Target, an integral membrane protein from Nitrobacteraceae (possibly a single domain of it): MRAATQFATVLSMSAVLAGQCAPALAAQAYEGFWASTKKDCRDQDSANRMSIEGGNRLYWYETRCRASEITADGKLSWKMKLACEGEGEKYRSSPRVSIAADGKLVMDNSPVGQGKRQTYVRCEIAKRR

Starting design, a minibinder of 63 residues: QLSESQKLQNAERLADLVAEYYSIEREYGQNGEFDEKDAKSDAQRAALAELDKLEDQIAALQQ

In silico complex, binder last:
Amino acid sequence: MRAATQFATVLSMSAVLAGQCAPALAAQAYEGFWASTKKDCRDQDSANRMSIEGGNRLYWYETRCRASEITADGKLSWKMKLACEGEGEKYRSSPRVSIAADGKLVMDNSPVGQGKRQTYVRCEIAKRR
Amino acid sequence: QLSESQKLQNAERLADLVAEYYSIEREYGQNGEFDEKDAKSDAQRAALAELDKLEDQIAALQQ
Repeated sequence: MRAATQFATVLSMSAVLAGQCAPALAAQAYEGFWASTKKDCRDQDSANRMSIEGGNRLYWYETRCRASEITADGKLSWKMKLACEGEGEKYRSSPRVSIAADGKLVMDNSPVGQGKRQTYVRCEIAKRR
Repeated sequence: QLSESQKLQNAERLADLVAEYYSIEREYGQNGEFDEKDAKSDAQRAALAELDKLEDQIAALQQ
């Protein structure tokens, strides 16, 4: 007679989801291509264009930045800590980025423009067909 | 004419659509592009169709 009434505690070793490399980070509304005016959207060499790509890379004409930290402080507002390089200099910047009700991006303490507030319109997202 | 509340609702909706657009593009794109010639699987074709819908919705809100 075998009366093994104790259940063995088998720990599930499931695992693991180490599956693949990390999935792409979810994007935020500030991503994409921006410019001071819609006309500047069509001028690829304009110093008035800006893009935010890959979630944490910011590009201007002769300046590029990488965000080491991005913290939401509202649905359409973020603080960023940036490491920037432009015109042979490396520096840090801590802008606030927000999207206003008219859809423009407002950047306070910008890494370009001597820290003055910058305002951008969104350039059109290209059609894929 | 839209009220200020409706403009804010449109801005928030546009923000959600744009975030979804770039999230899909980042997940499925390679070298920054993803179009019909790159879509080989059913999942990739569905993602491309969703991007097309998002482009239309975004354009409608940017008027």

The site consists mostly of target loops. Binder helix 1 lies along target residues L25 to G32, forming salt bridges from D16 to target K75 and from R26 to target E31. Helix 2 and the connecting loop meet the target's C-terminal stretch, where hydrophobic I125 precedes basic K127, R128 and R129.

All binding effects and structures described here are computed predictions, with no laboratory measurement behind them. Each candidate is built on the working design, the best so far, and compared with it. Residues are the binder's unless assigned to the target.

## Candidate 1: positions 18 and 27

With V to N at position 18 and E to I at position 27, predicted affinity falls far below that of the starting design. V18 rests against target R122, while E27 has no lasting partner. The candidate cannot be placed reliably on the target. Putting a polar amide at a packing position is a plausible cause, though the two substitutions are not separated.

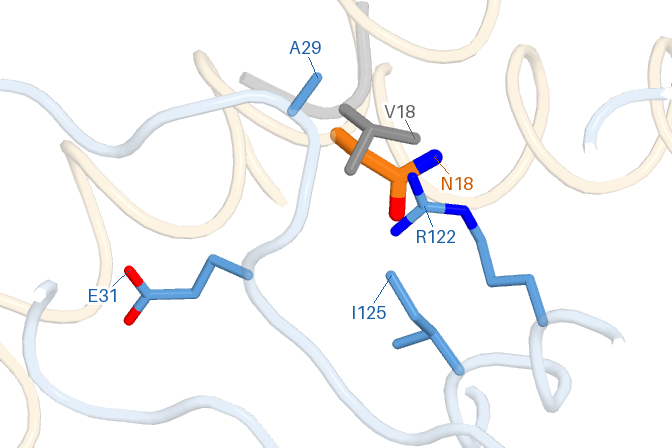
V to N at position 18, with the old side chain gray, the new one orange, and target A29, E31, R122 and I125 blue. Here and below, any dashes link polar atoms that lie close in one sampled model; the discussion ignores those that don't recur across predictions.

## Candidate 2: positions 19 and 55

The substitutions A to L at position 19 and E to D at position 55 sharply reduce predicted affinity. A19 sits against target Q28, and E55 lies along target K127 while pairing with target R128. No dependable complex emerges. Leucine may be too bulky, or aspartate, one methylene shorter than glutamate, may fall short of its partner.

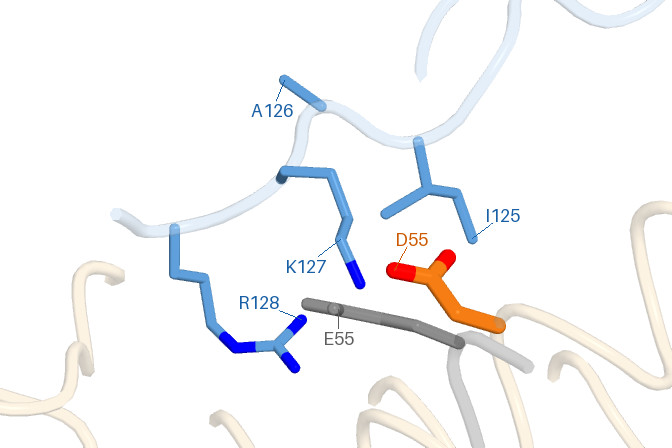
E to D at position 55, beside target I125 through R128.

## Candidate 3: positions 15 and 32

For A to G at position 15 and G to Q at position 32, the prediction is improved binding. A15 grazes target A29 and L76, whereas glycine grazes only the former. Position 32 makes no persistent contact either way. Elsewhere, K7 gains contact with target A101 and E12 with target L76, so removing a methyl group may let helix 1 settle closer. Both substitutions enter the working design.

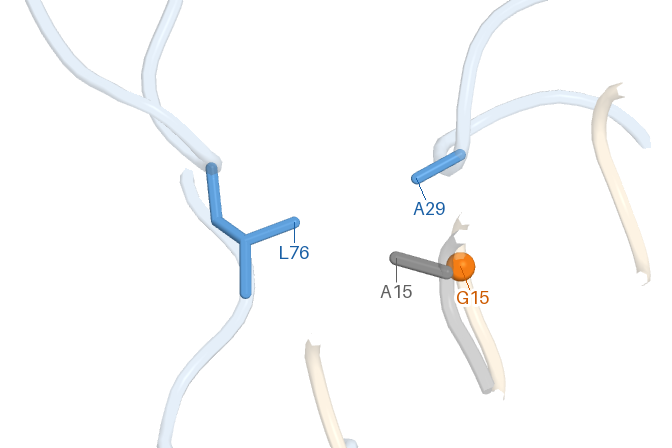
A to G at position 15, near target A29 and L76.

## Candidate 4: positions 12 and 51

Changing E to L at position 12 and L to V at position 51 is predicted to reduce affinity. L12 keeps glutamate's contacts with target K75 and L76. V51 meets target R128, which L51 in the working design does not, and E55 gains a hydrogen bond to that arginine's backbone. These contacts do not explain the decline, though losing a negative charge near target K75 may matter.

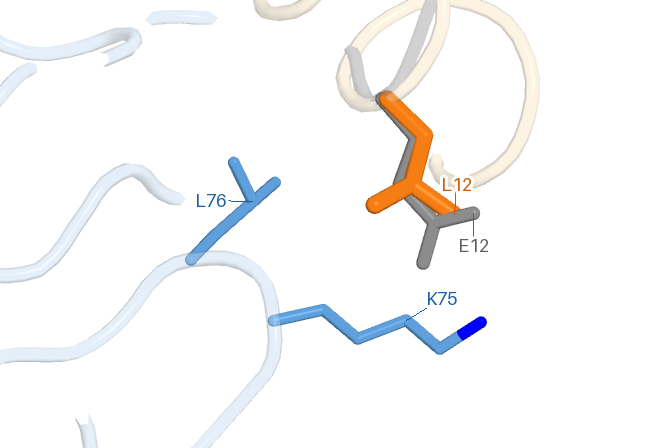
E to L at position 12, beside target K75 and L76.

## Candidate 5: positions 19 and 55

The modelled affinity conferred by A to L at position 19 and E to W at position 55 trails that of the working design by a wide margin. L19 touches target A27 as well as Q28. W55 gives up a salt bridge to target K127, but still packs there and engages target I125, including a hydrogen bond to its backbone. Meanwhile R26 loses its hold on target L25, A27 and G54, suggesting that the added bulk displaces helix 1.

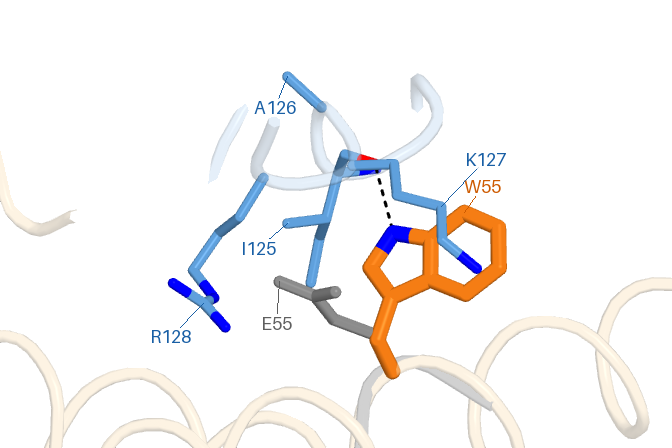
E to W at position 55, with target I125 through R128.

## Candidate 6: positions 25 and 52

The substitutions E to Q at position 25 and D to M at position 52 enhance predicted affinity. Position 25 trades a salt bridge with target R128 for a hydrogen bond. D52 only brushes target K127 and R129, whereas methionine lies against target R128 and R129. L51 also meets target R128, and E55 gains a salt bridge to it and a hydrogen bond to its backbone. Arginine offers packing surface as well as charge, which may suit flexible methionine. Both substitutions are carried forward.

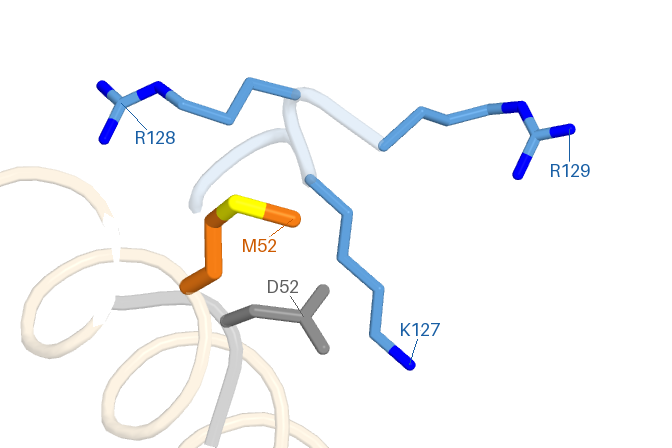
D to M at position 52, beside target K127, R128 and R129.

## Candidate 7: positions 27 and 30

With E to K at position 27 and Q to I at position 30, computed binding improves. Position 27 stays free of the target, and I30 adds only a glancing contact with target R128. Its neighbors gain hydrogen bonds, from the N31 backbone to target R128 and from Q32 to the backbone of target A126. The benefit may therefore come indirectly, through the shape of the binder loop, despite some lost packing at R26 and L51. Both substitutions are kept.

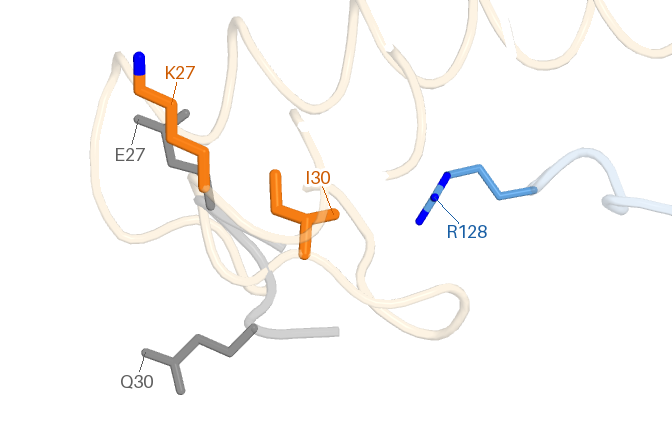
Q to I at position 30 and E to K at position 27, with target R128 and the old binder overlaid on the new pose.

## Candidate 8: positions 22 and 34

Changing Y to I at position 22 and F to Q at position 34 is predicted to roughly preserve affinity. Tyrosine covers target E31, G32 and I125, while isoleucine meets target A27 and E31. Position 34 keeps its hydrogen bond to target R128, understandably, since it uses its backbone. New packing by L8 and A19 may offset the contacts lost with target I125. The working design stays as it is.

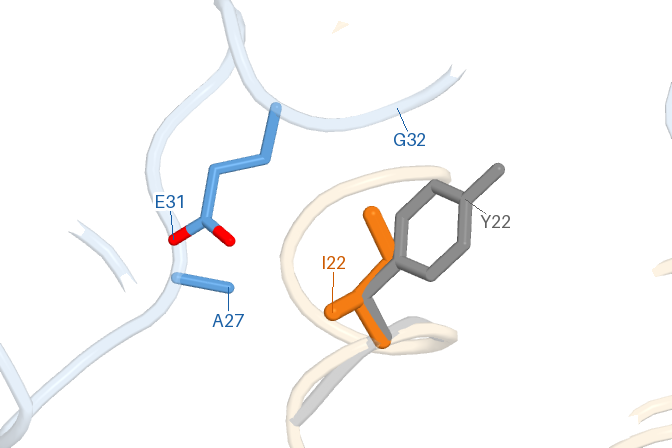
Y to I at position 22, with target A27, E31 and G32 and the old binder overlaid on the new pose.

## Candidate 9: positions 15 and 26

With G to E at position 15 and R to L at position 26, expected affinity lies far below that of the working design. R26 pairs with target E31, hydrogen bonds to the backbone of target L25 and rests on target G54. A leucine side chain can make neither polar interaction, and glutamate may crowd target A29 where glycine fits. Either could explain why no reliable binding arrangement is found.

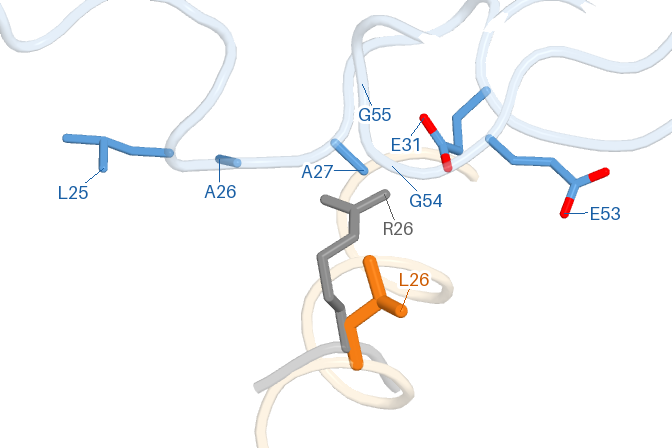
R to L at position 26, with target residues including L25, E31 and G54.

## Candidate 10: positions 7 and 19

The substitutions K to R at position 7 and A to M at position 19 reduce modelled affinity. R7 firms up a marginal contact with target A101, and M19 spreads from target Q28 onto both its neighbors. However, S23 loses its hydrogen bond to the backbone of target A27, and V18 leaves target I125. Methionine may be wedging the helix away.

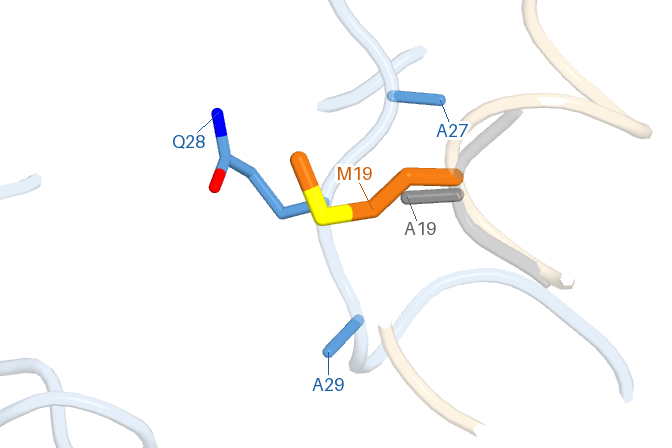
A to M at position 19, beside target A27, Q28 and A29.

## Candidate 11: positions 5 and 15

For S to E at position 5 and G to A at position 15, the prediction is weakened binding. Position 5 does not engage the target in either form, and alanine restores a faint contact with target L76. The contacts explain little, but together with candidate 3 the result suggests a preference for glycine, although neither candidate changes position 15 alone.

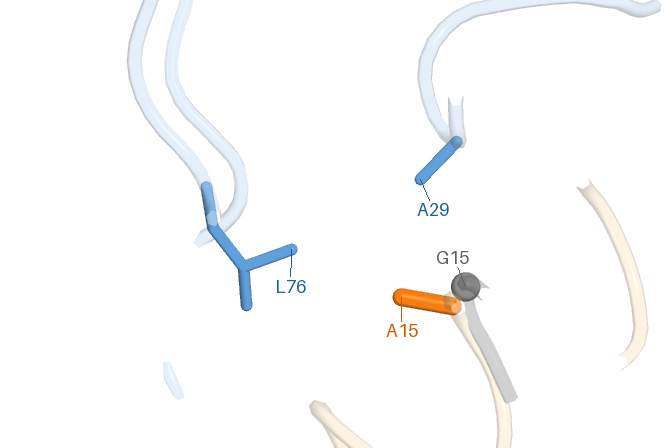
G to A at position 15, near target A29 and L76.

## Candidate 12: positions 18 and 58

Changing V to E at position 18 and I to F at position 58 is predicted to reduce affinity greatly. V18 and I58 both press on target I125, and V18 also meets target R122. The candidate has no trustworthy placement. Burying a charge probably costs more than the nearby arginine can repay, and phenylalanine may overfill the same patch.

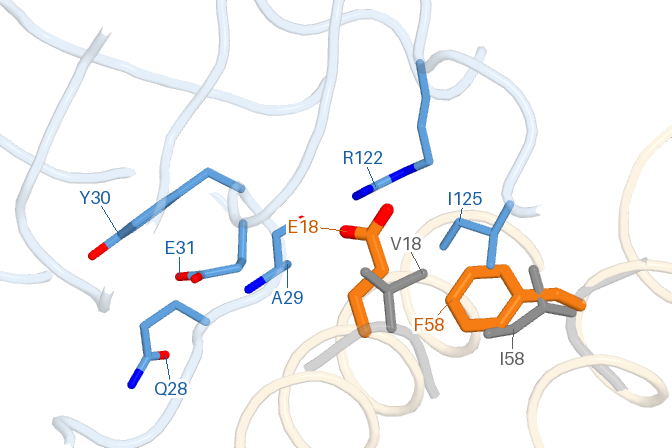
V to E at position 18 and I to F at position 58, overlaid on the earlier pose, with target residues including R122 and I125.

## Candidate 13: positions 12 and 19

The computed affinity conferred by E to Y at position 12 and A to Q at position 19 trails that of the working design. Y12 retains contact with target K75 and L76 but lacks the charge. Q19 adds packing against target A27 and a hydrogen bond to its backbone, yet V18 again separates from target I125. As with methionine, a local gain seems to disturb the neighboring fit.

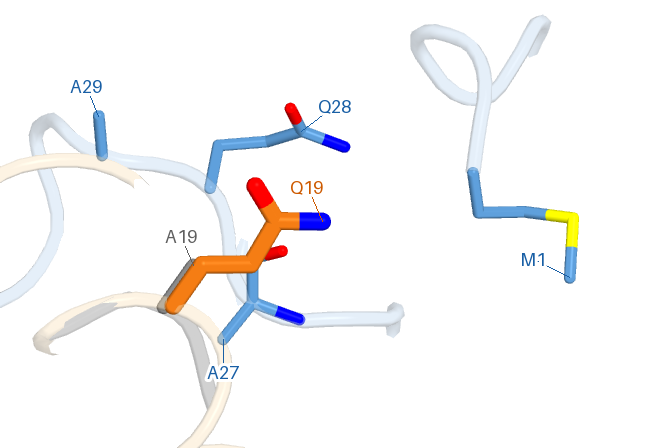
A to Q at position 19, with target M1, A27, Q28 and A29.

## Candidate 14: positions 16 and 22

The substitutions D to Y at position 16 and Y to H at position 22 strongly reduce predicted affinity. Y16 abandons the salt bridge with target K75 and touches target A27, while H22 exchanges tyrosine's partners for target F33. A11, E12 and A19 lose target A101, K75 and Q28 respectively, suggesting a shifted helix. Since candidate 8 tolerates a change at 22, the salt bridge is a suspect, but histidine may also contribute.

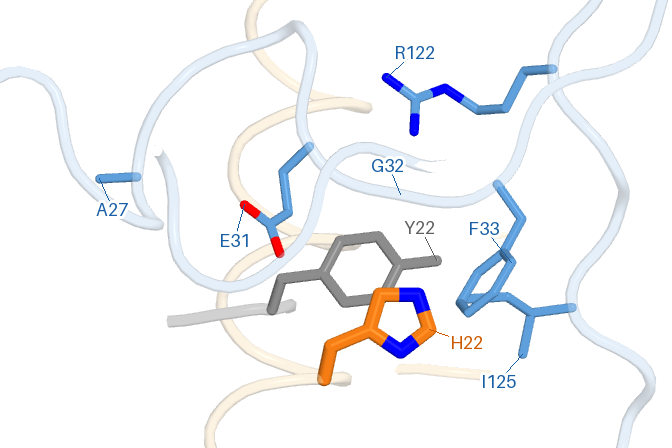
Y to H at position 22, with target residues including E31, G32, F33 and I125.

## Candidate 15: positions 7 and 26

With K to F at position 7 and R to E at position 26, modelled binding is much weaker. E26 keeps none of arginine's interactions, and its charge would be expected to repel target E31. F7 spreads over target L76, A100, A101 and G103, while A11 and E12 lose their usual partners. The new hydrophobic contacts appear to accompany a less favorable seating of helix 1.

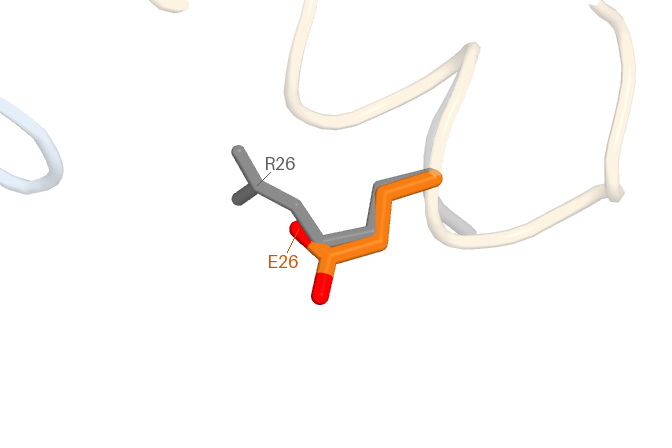
R to E at position 26, with the old binder overlaid on the new pose and no target residue close enough to draw.

## Candidate 16: positions 11 and 12

Changing A to Y at position 11 and E to D at position 12 is predicted to lower affinity. Alanine sits on target A101, whereas tyrosine reaches target D102 and G103. D12 replaces packing against target K75 and L76 with a salt bridge to the lysine, but D16 loses its own. The bridge thus seems merely transferred, at the cost of close packing.

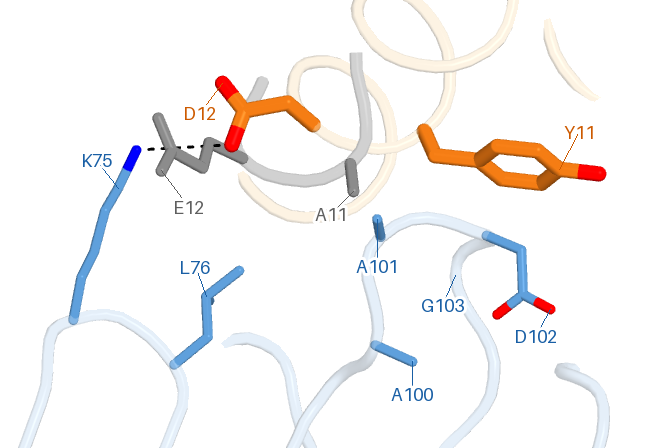
A to Y at position 11 and E to D at position 12, with target K75, L76 and A100 through G103.

## The resulting design

Candidate 7 is the best overall, with predicted binding far better than that of the start. It carries G15, Q25, K27, I30, Q32 and M52.

Its sequence: QLSESQKLQNAERLGDLVAEYYSIQRKYGINQEFDEKDAKSDAQRAALAELMKLEDQIAALQQ

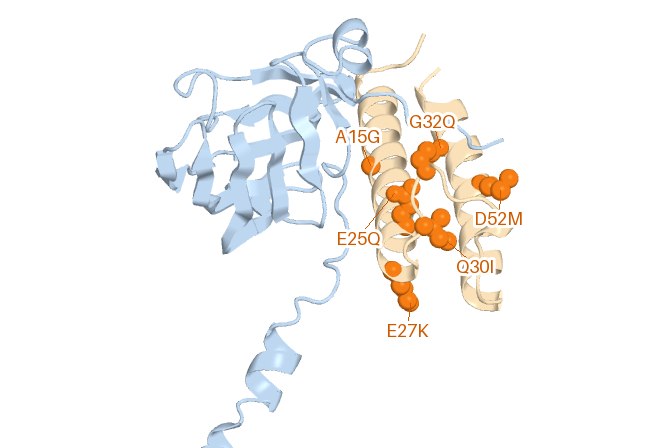
The whole final complex, with the target pale blue, the binder pale orange and side chains that differ from the start as orange spheres.

Because the substitutions come in pairs, preferences at single positions remain inferences. Along helix 1, the predictions favor complementary charges: arginine at 26 for target E31 and the nearby backbone, and acidic E12 and D16 beside target K75. They also favor small residues at 11, 15 and 19, and every candidate that enlarges one of these loses predicted affinity. Around target I125 they favor nonpolar packing from V18, Y21 and I58, with tyrosine or possibly isoleucine at neighboring position 22.

At the target's basic end, the favored design surrounds target R128 with hydrogen bonds from the binder loop's backbone, packing from L48 and M52, and a salt bridge from E55, while D56 pairs with target K127. The predictions argue against polar residues at 18, loss of the charged anchors, and bulky side chains that gain contacts of their own while their neighbors lose theirs.